# A nanobody against a dinitrogenase cofactor biosynthesis protein

The starting design is a 112-residue nanobody that sits against a dinitrogenase iron-molybdenum cofactor biosynthesis protein from Methanomicrobiales. Every structure and outcome here is a prediction, with no binding measurement behind it.

Target: MRICITSKGTDPQDPVEERFGRSPYFLIIDQKTGKWTAVTNPVAADVGGVGPRAAQLLVDNDVSVVITGNVGGNARTALESAGIDVFLVREAATAASAYELYQKGSLQPLF

Starting nanobody, numbered sequentially: EVQLVESGGGLVQAGGSLRLSCVASGITISDHSMAWYRQPPGNERDWVATIIDSDTYYADSVKGRFTVSRDNAKNTLYLQMNSLEPEDTATYYCWDVLNVIWGQGTLVTVSS

This is the structural model for those sequences.
Amino acid sequence: MRICITSKGTDPQDPVEERFGRSPYFLIIDQKTGKWTAVTNPVAADVGGVGPRAAQLLVDNDVSVVITGNVGGNARTALESAGIDVFLVREAATAASAYELYQKGSLQPLF
Amino acid sequence: EVQLVESGGGLVQAGGSLRLSCVASGITISDHSMAWYRQPPGNERDWVATIIDSDTYYADSVKGRFTVSRDNAKNTLYLQMNSLEPEDTATYYCWDVLNVIWGQGTLVTVSS
């Protein structure tokens, strides 16, 4: 299972980015291997439609779960339609610490 | 302050066995996803095995020959390596997924 955290940087110890569609990086953890992969979000600076397009990028990377600070309405619809679960992290924690909270069942789902 | 120290590497004949240890300090390994990786000479680190709670996962190249386990009382991660092949020659690293930290590595050399 591949889990994405929206991040301000490419290192799992970098801060979480609160915004989903405008996140500069997606940090993806492969739960099976424990491998972190950083993916640059090419739509982060675009003028519109960034949420659904970012959701498609996660589909293309086989992501099943997103951990982020907030998700706009169109992005939420895209993620739900793709079967991607969304969990909210409320503080600017690192990607690694957000993943730890998810593993412990401490994050709230978006619904 | 988190440290991972691997040991148990050495020279072994093909078909032989070794058990690697990774002693952790500054964390409780039962609370963390822990993995073994290896770096063959001149190559990148490759995933070998992962333990999450009681679940274990293995790379296809080692499945059936290697076993990852941990002893929570000793705060130690193990890799039992059986039926060793020359292709298993590498520096073996223990990996803490959450702290994003590697051990120093232990060299395993498998001779033909």

The nanobody's Tyr37, Thr50 and Trp95 hydrogen-bond to the target backbone at Thr33, Lys32 and Gly34, respectively, where a loop enters a strand. Its Trp47, Ile52 and Tyr57 cover that loop, while CDR3 reaches the strand, a helix and a second loop. Each mutant is compared with the parent sequence, the best design so far.

## 1. Leu98Trp

Leu98Trp: predicted binding deteriorates sharply. In the parent, Leu98 of CDR3 rests against Tyr99 and Glu100 on the target helix. The mutant has no reliable placement, perhaps because the double ring is too bulky.

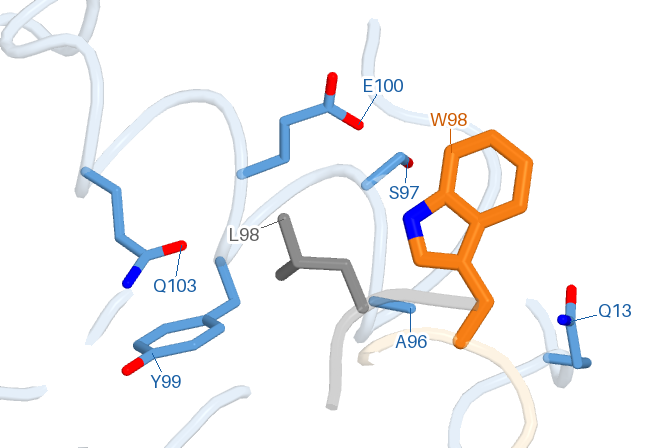
Leu98Trp near target Tyr99, Glu100 and Gln103, with the old side chain gray, the new one orange and target residues blue. In every panel, a dashed line is a polar contact in that particular model; a bond that most other predictions lack is treated as absent in the text.

## 2. Leu98Thr

According to the structural model, Leu98Thr greatly decreases binding, and the pose becomes uncertain. Shorter and more polar than leucine, threonine probably covers target Tyr99 and Glu100 poorly.

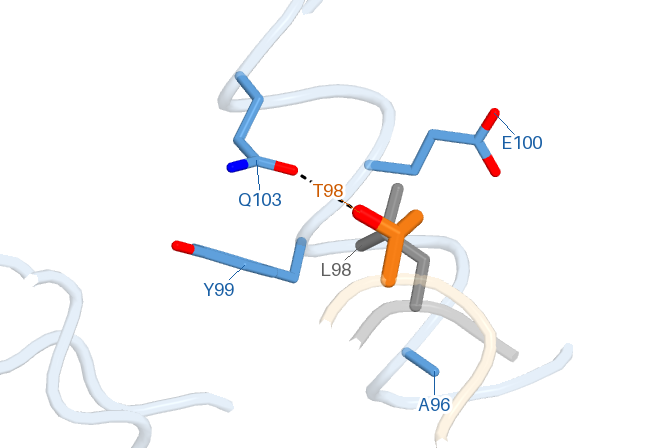
Leu98Thr beside target Ala96, Tyr99 and Glu100.

## 3. Val100Phe

The Val100Phe mutant's predicted hold is far looser than the parent's. Val100 of CDR3 nestles against the target loop at Pro12 and Gln13. No dependable complex emerges with phenylalanine, suggesting limited room.

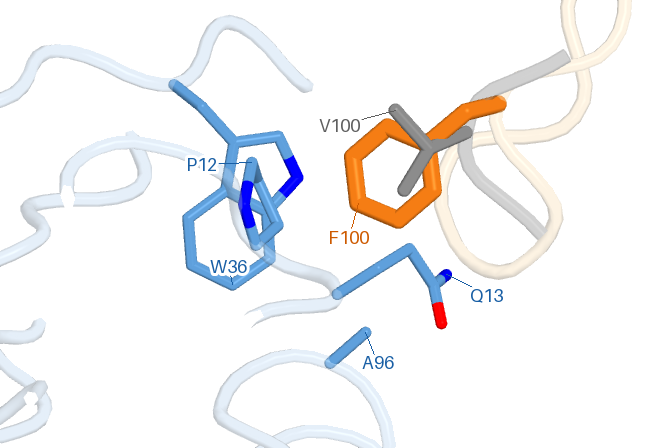
Val100Phe near target Pro12, Gln13 and Trp36.

## 4. Ala35Leu

For Ala35Leu, the computed outcome is strongly negative. Ala35 of CDR1 only grazes target Thr33. Leucine leaves the pose unresolved and may crowd the neighboring binder residues that grip the target backbone.

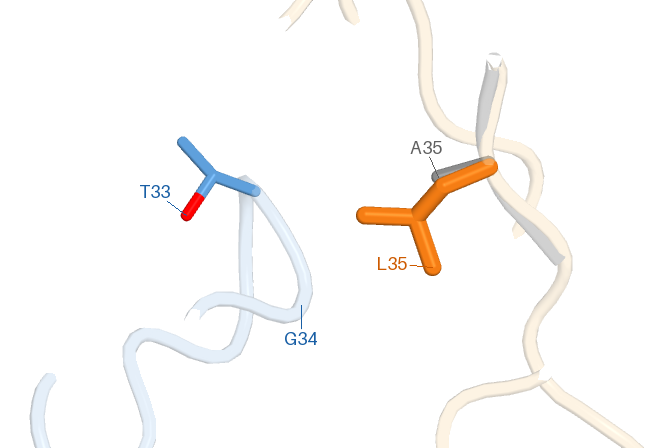
Ala35Leu, overlaid on the parent pose, near target Thr33 and Gly34.

## 5. Thr50Ser

When Thr50Ser is modeled, the complex is stabilized. Thr50 of CDR2 both touches target Lys32 and hydrogen-bonds to its backbone. Serine keeps the bond without the packing, so the hydroxyl appears to matter and the methyl may be a hindrance. This mutant becomes the parent sequence.

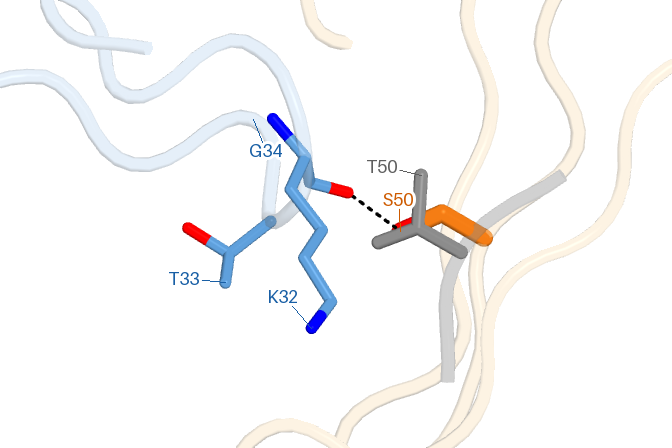
Thr50Ser beside target Lys32, Thr33 and Gly34.

## 6. Leu98Gly

Leu98Gly: predicted binding falls steeply, with no trustworthy pose. Glycine removes the side chain that meets target Tyr99 and Glu100, and may also make CDR3 too flexible.

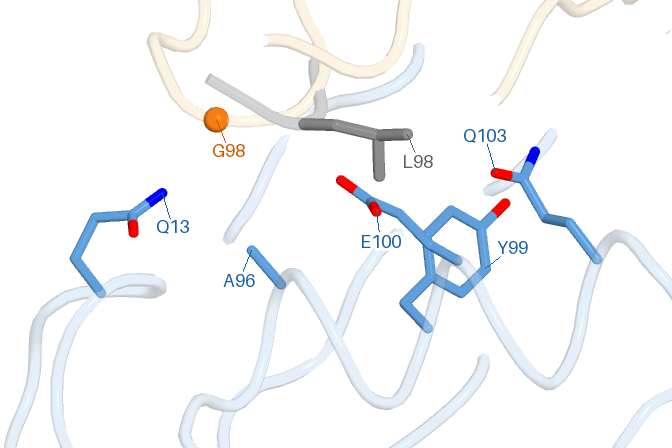
Leu98Gly near target Tyr99, Glu100 and Gln103.

## 7. Asn99Phe

In the model, Asn99Phe greatly decreases binding. Asn99 of CDR3 only brushes target Gln13, and the mutant cannot be placed reliably. So light a contact does not explain the loss, though a large hydrophobic ring may disturb the loop.

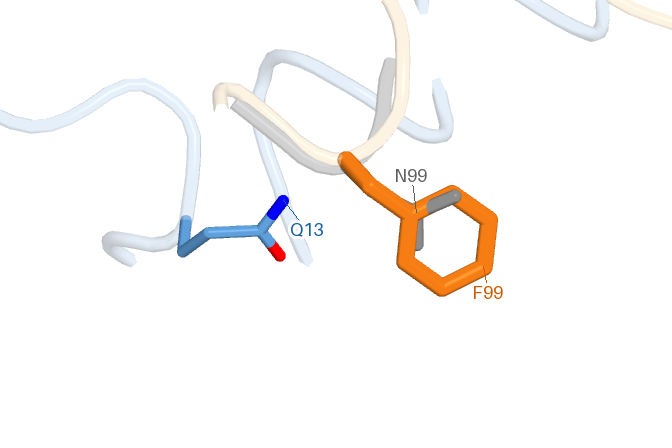
Asn99Phe beside target Gln13.

## 8. Leu98Tyr

The Leu98Tyr mutant's expected grip is much looser. Leucine's contact with target Tyr99 and Glu100 gives way to an uncertain pose. Tyrosine's hydroxyl may reach too far or lack a hydrogen-bond partner.

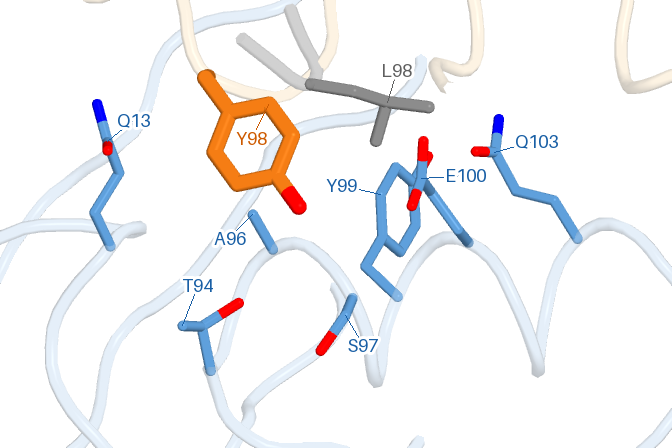
Leu98Tyr near target Ala96, Tyr99, Glu100 and Gln103.

## 9. Ala35Tyr, Ser50Leu and Leu98Trp

For Ala35Tyr, Ser50Leu and Leu98Trp together, the computed outcome is strongly negative, with no settled pose. The edits add bulk near target Thr33, remove the hydroxyl that bonds to Lys32, and place a double ring by the helix. Leu98Trp was already unfavorable alone, but the shares of the loss cannot be separated.

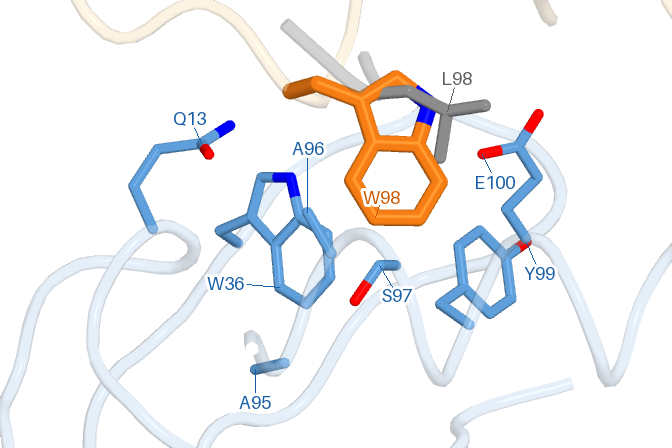
Leu98Trp in the triple mutant, overlaid on the parent pose, near target Ala96, Tyr99 and Glu100.

## 10. Leu98Phe

Modeling Leu98Phe stabilizes the complex. Phenylalanine keeps leucine's contacts with target Tyr99 and Glu100 and extends to Gln103, while binder Val97 gains contact with target Tyr99. Hydrogen bonds are lost from binder Ser33 to Gln103 and from the Val97 backbone to Trp36.

The broader nonpolar contact apparently outweighs those losses. Phenylalanine seems to fill the site without tyrosine's hydroxyl or tryptophan's width. This mutant becomes the parent sequence.

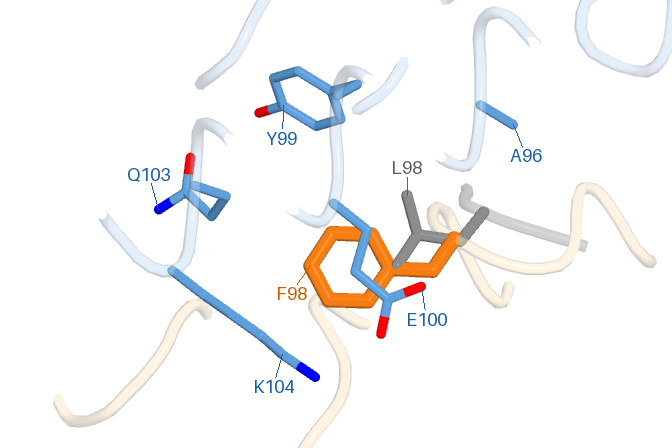
Leu98Phe beside target Tyr99, Glu100 and Gln103.

## 11. Met34Ile

Met34Ile: predicted binding deteriorates severely. Neither side chain at this CDR1 position makes lasting contact with the target. Yet the nanobody shifts, and its Tyr37, Ser50 and Trp95 lose their hydrogen bonds to the target backbone. Branched isoleucine plausibly alters the internal packing that positions them.

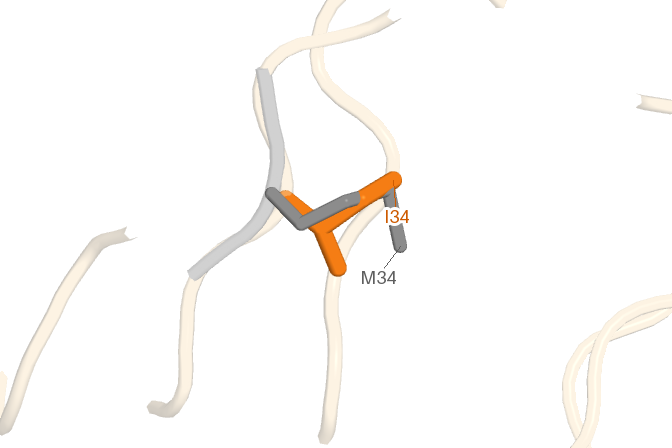
Met34Ile, with the parent laid onto the mutant's pose and no target residue close enough to draw.

## 12. Val97Tyr

According to the model, Val97Tyr greatly decreases binding. Val97 of CDR3 fits between Gly34 on the target strand and Tyr99 on the helix. Tyrosine yields no credible pose, probably because it overfills that space.

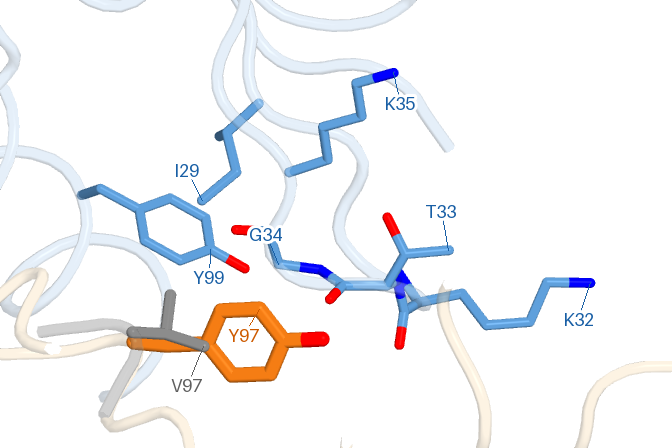
Val97Tyr, overlaid on the parent pose, near target Ile29, Gly34 and Tyr99.

## 13. Ser33Asn

The Ser33Asn mutant's predicted hold is far looser, and its placement is uncertain. Ser33 of CDR1 now only skims target Gln103, so the contacts offer little explanation.

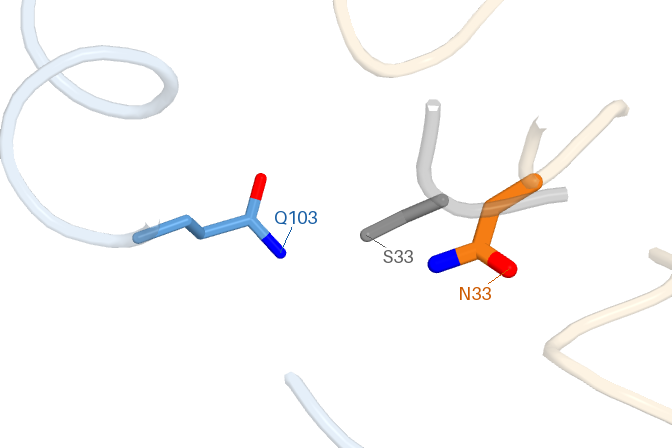
Ser33Asn beside target Gln103.

## 14. Ile52Tyr, Asp53Gly and Asn99Ser

For Ile52Tyr, Asp53Gly and Asn99Ser together, the computed outcome is positive. In CDR2, Ile52 lies against target Lys32, whereas Tyr52 meets Gln103 and hydrogen-bonds to its backbone. Gly53 gives up aspartate's faint contact with Gln103. In CDR3, Ser99 keeps the bond to target Gln13 that Asn99 now makes through its own backbone.

Tyrosine's reach and hydroxyl offer a plausible explanation, but no edit is tested alone, so the gain belongs to the set. This mutant becomes the parent sequence.

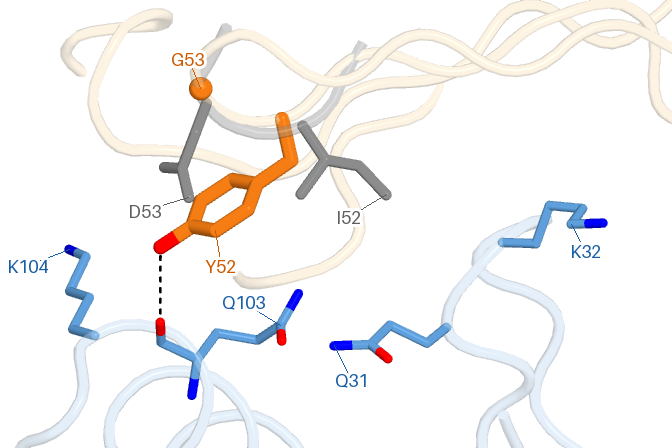
Ile52Tyr and Asp53Gly near target Lys32, Gln103 and Lys104.

## 15. Ser50Asp

When Ser50Asp is modeled, the complex is heavily destabilized and has no reliable pose. Ser50 bonds to the backbone of target Lys32, so a nearby lysine need not imply a salt bridge. Aspartate probably brings charge into a tight spot suited to a neutral hydroxyl.

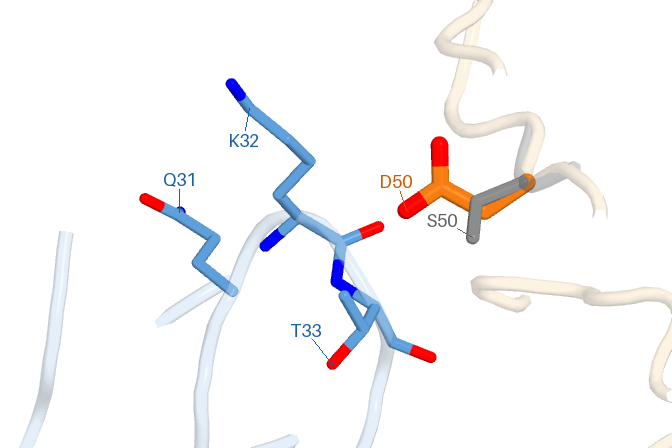
Ser50Asp, overlaid on the parent pose, near target Gln31, Lys32 and Thr33.

## 16. Asp31Arg, Val97Leu and Ser99Arg

Asp31Arg, Val97Leu and Ser99Arg: predicted binding drops sharply, and the pose is unresolved. In the parent, the backbones of Asp31 and Ser99 bond to target Lys104 and Gln13, respectively, and Val97 touches Gly34 and Tyr99. Arg31 might repel Lys104, and the other edits might cause crowding, but no single cause is isolated.

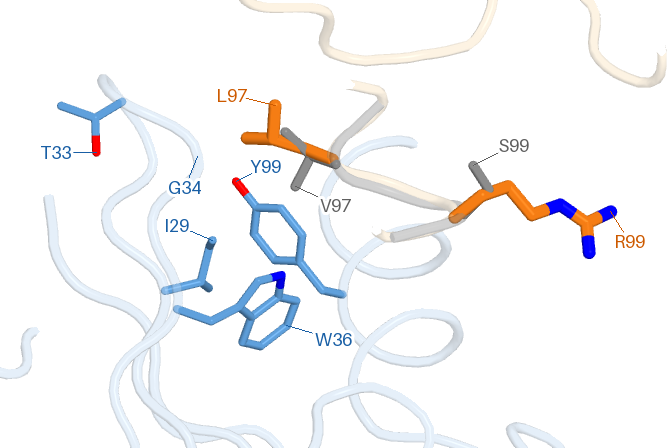
Val97Leu and Ser99Arg, overlaid on the parent pose, with target Ile29, Gly34, Trp36 and Tyr99.

## 17. Phe98Asn

In the model, Phe98Asn greatly decreases binding, leaving no dependable pose. A small polar amide probably cannot replace the ring's broad contact with target Tyr99, Glu100 and Gln103.

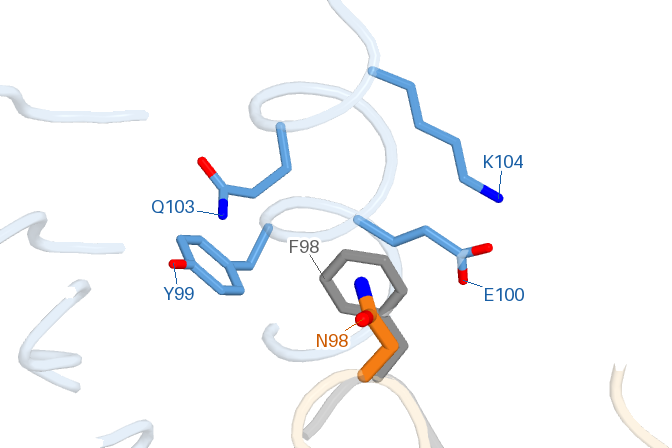
Phe98Asn, overlaid on the parent pose, near target Tyr99, Glu100 and Gln103.

## The final design

The best design is mutant 14, which carries Thr50Ser, Ile52Tyr, Asp53Gly, Leu98Phe and Asn99Ser. It is predicted to bind far better than the start, with a confidently modeled interface.

Final sequence: EVQLVESGGGLVQAGGSLRLSCVASGITISDHSMAWYRQPPGNERDWVASIYGSDTYYADSVKGRFTVSRDNAKNTLYLQMNSLEPEDTATYYCWDVFSVIWGQGTLVTVSS

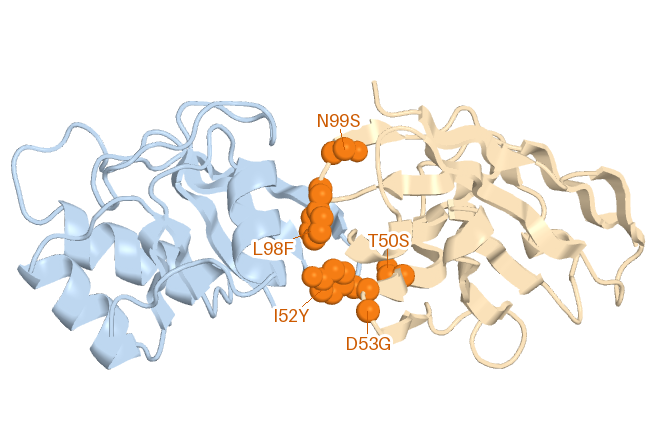
The final complex, with the target pale blue, the binder pale orange and side chains that differ from the start as orange spheres.

## What this target wants

The predictions favor hydrogen bonds from binder Ser50, Tyr37 and Trp95 to the target backbone from Lys32 to Gly34, with Trp47 and Tyr57 covering the loop. Position 50 does best with a small, neutral hydroxyl.

Against the target helix, they favor a nonpolar side chain of closely matched size at binder position 98, with phenylalanine ahead of leucine. Tyr52 adds a link to target Gln103, though its support comes only in combination with Gly53 and Ser99. Compact valines suit binder positions 97 and 100, and the backbones of Asp31 and Ser99 bond to target Lys104 and Gln13.

The predictions disfavor small or polar residues, tyrosine and tryptophan at binder position 98, aspartate at 50, leucine at 35, and aromatic rings at 97, 99 and 100. They also favor leaving the binder's Ser33 and Met34 alone, despite their having little or no contact with the target.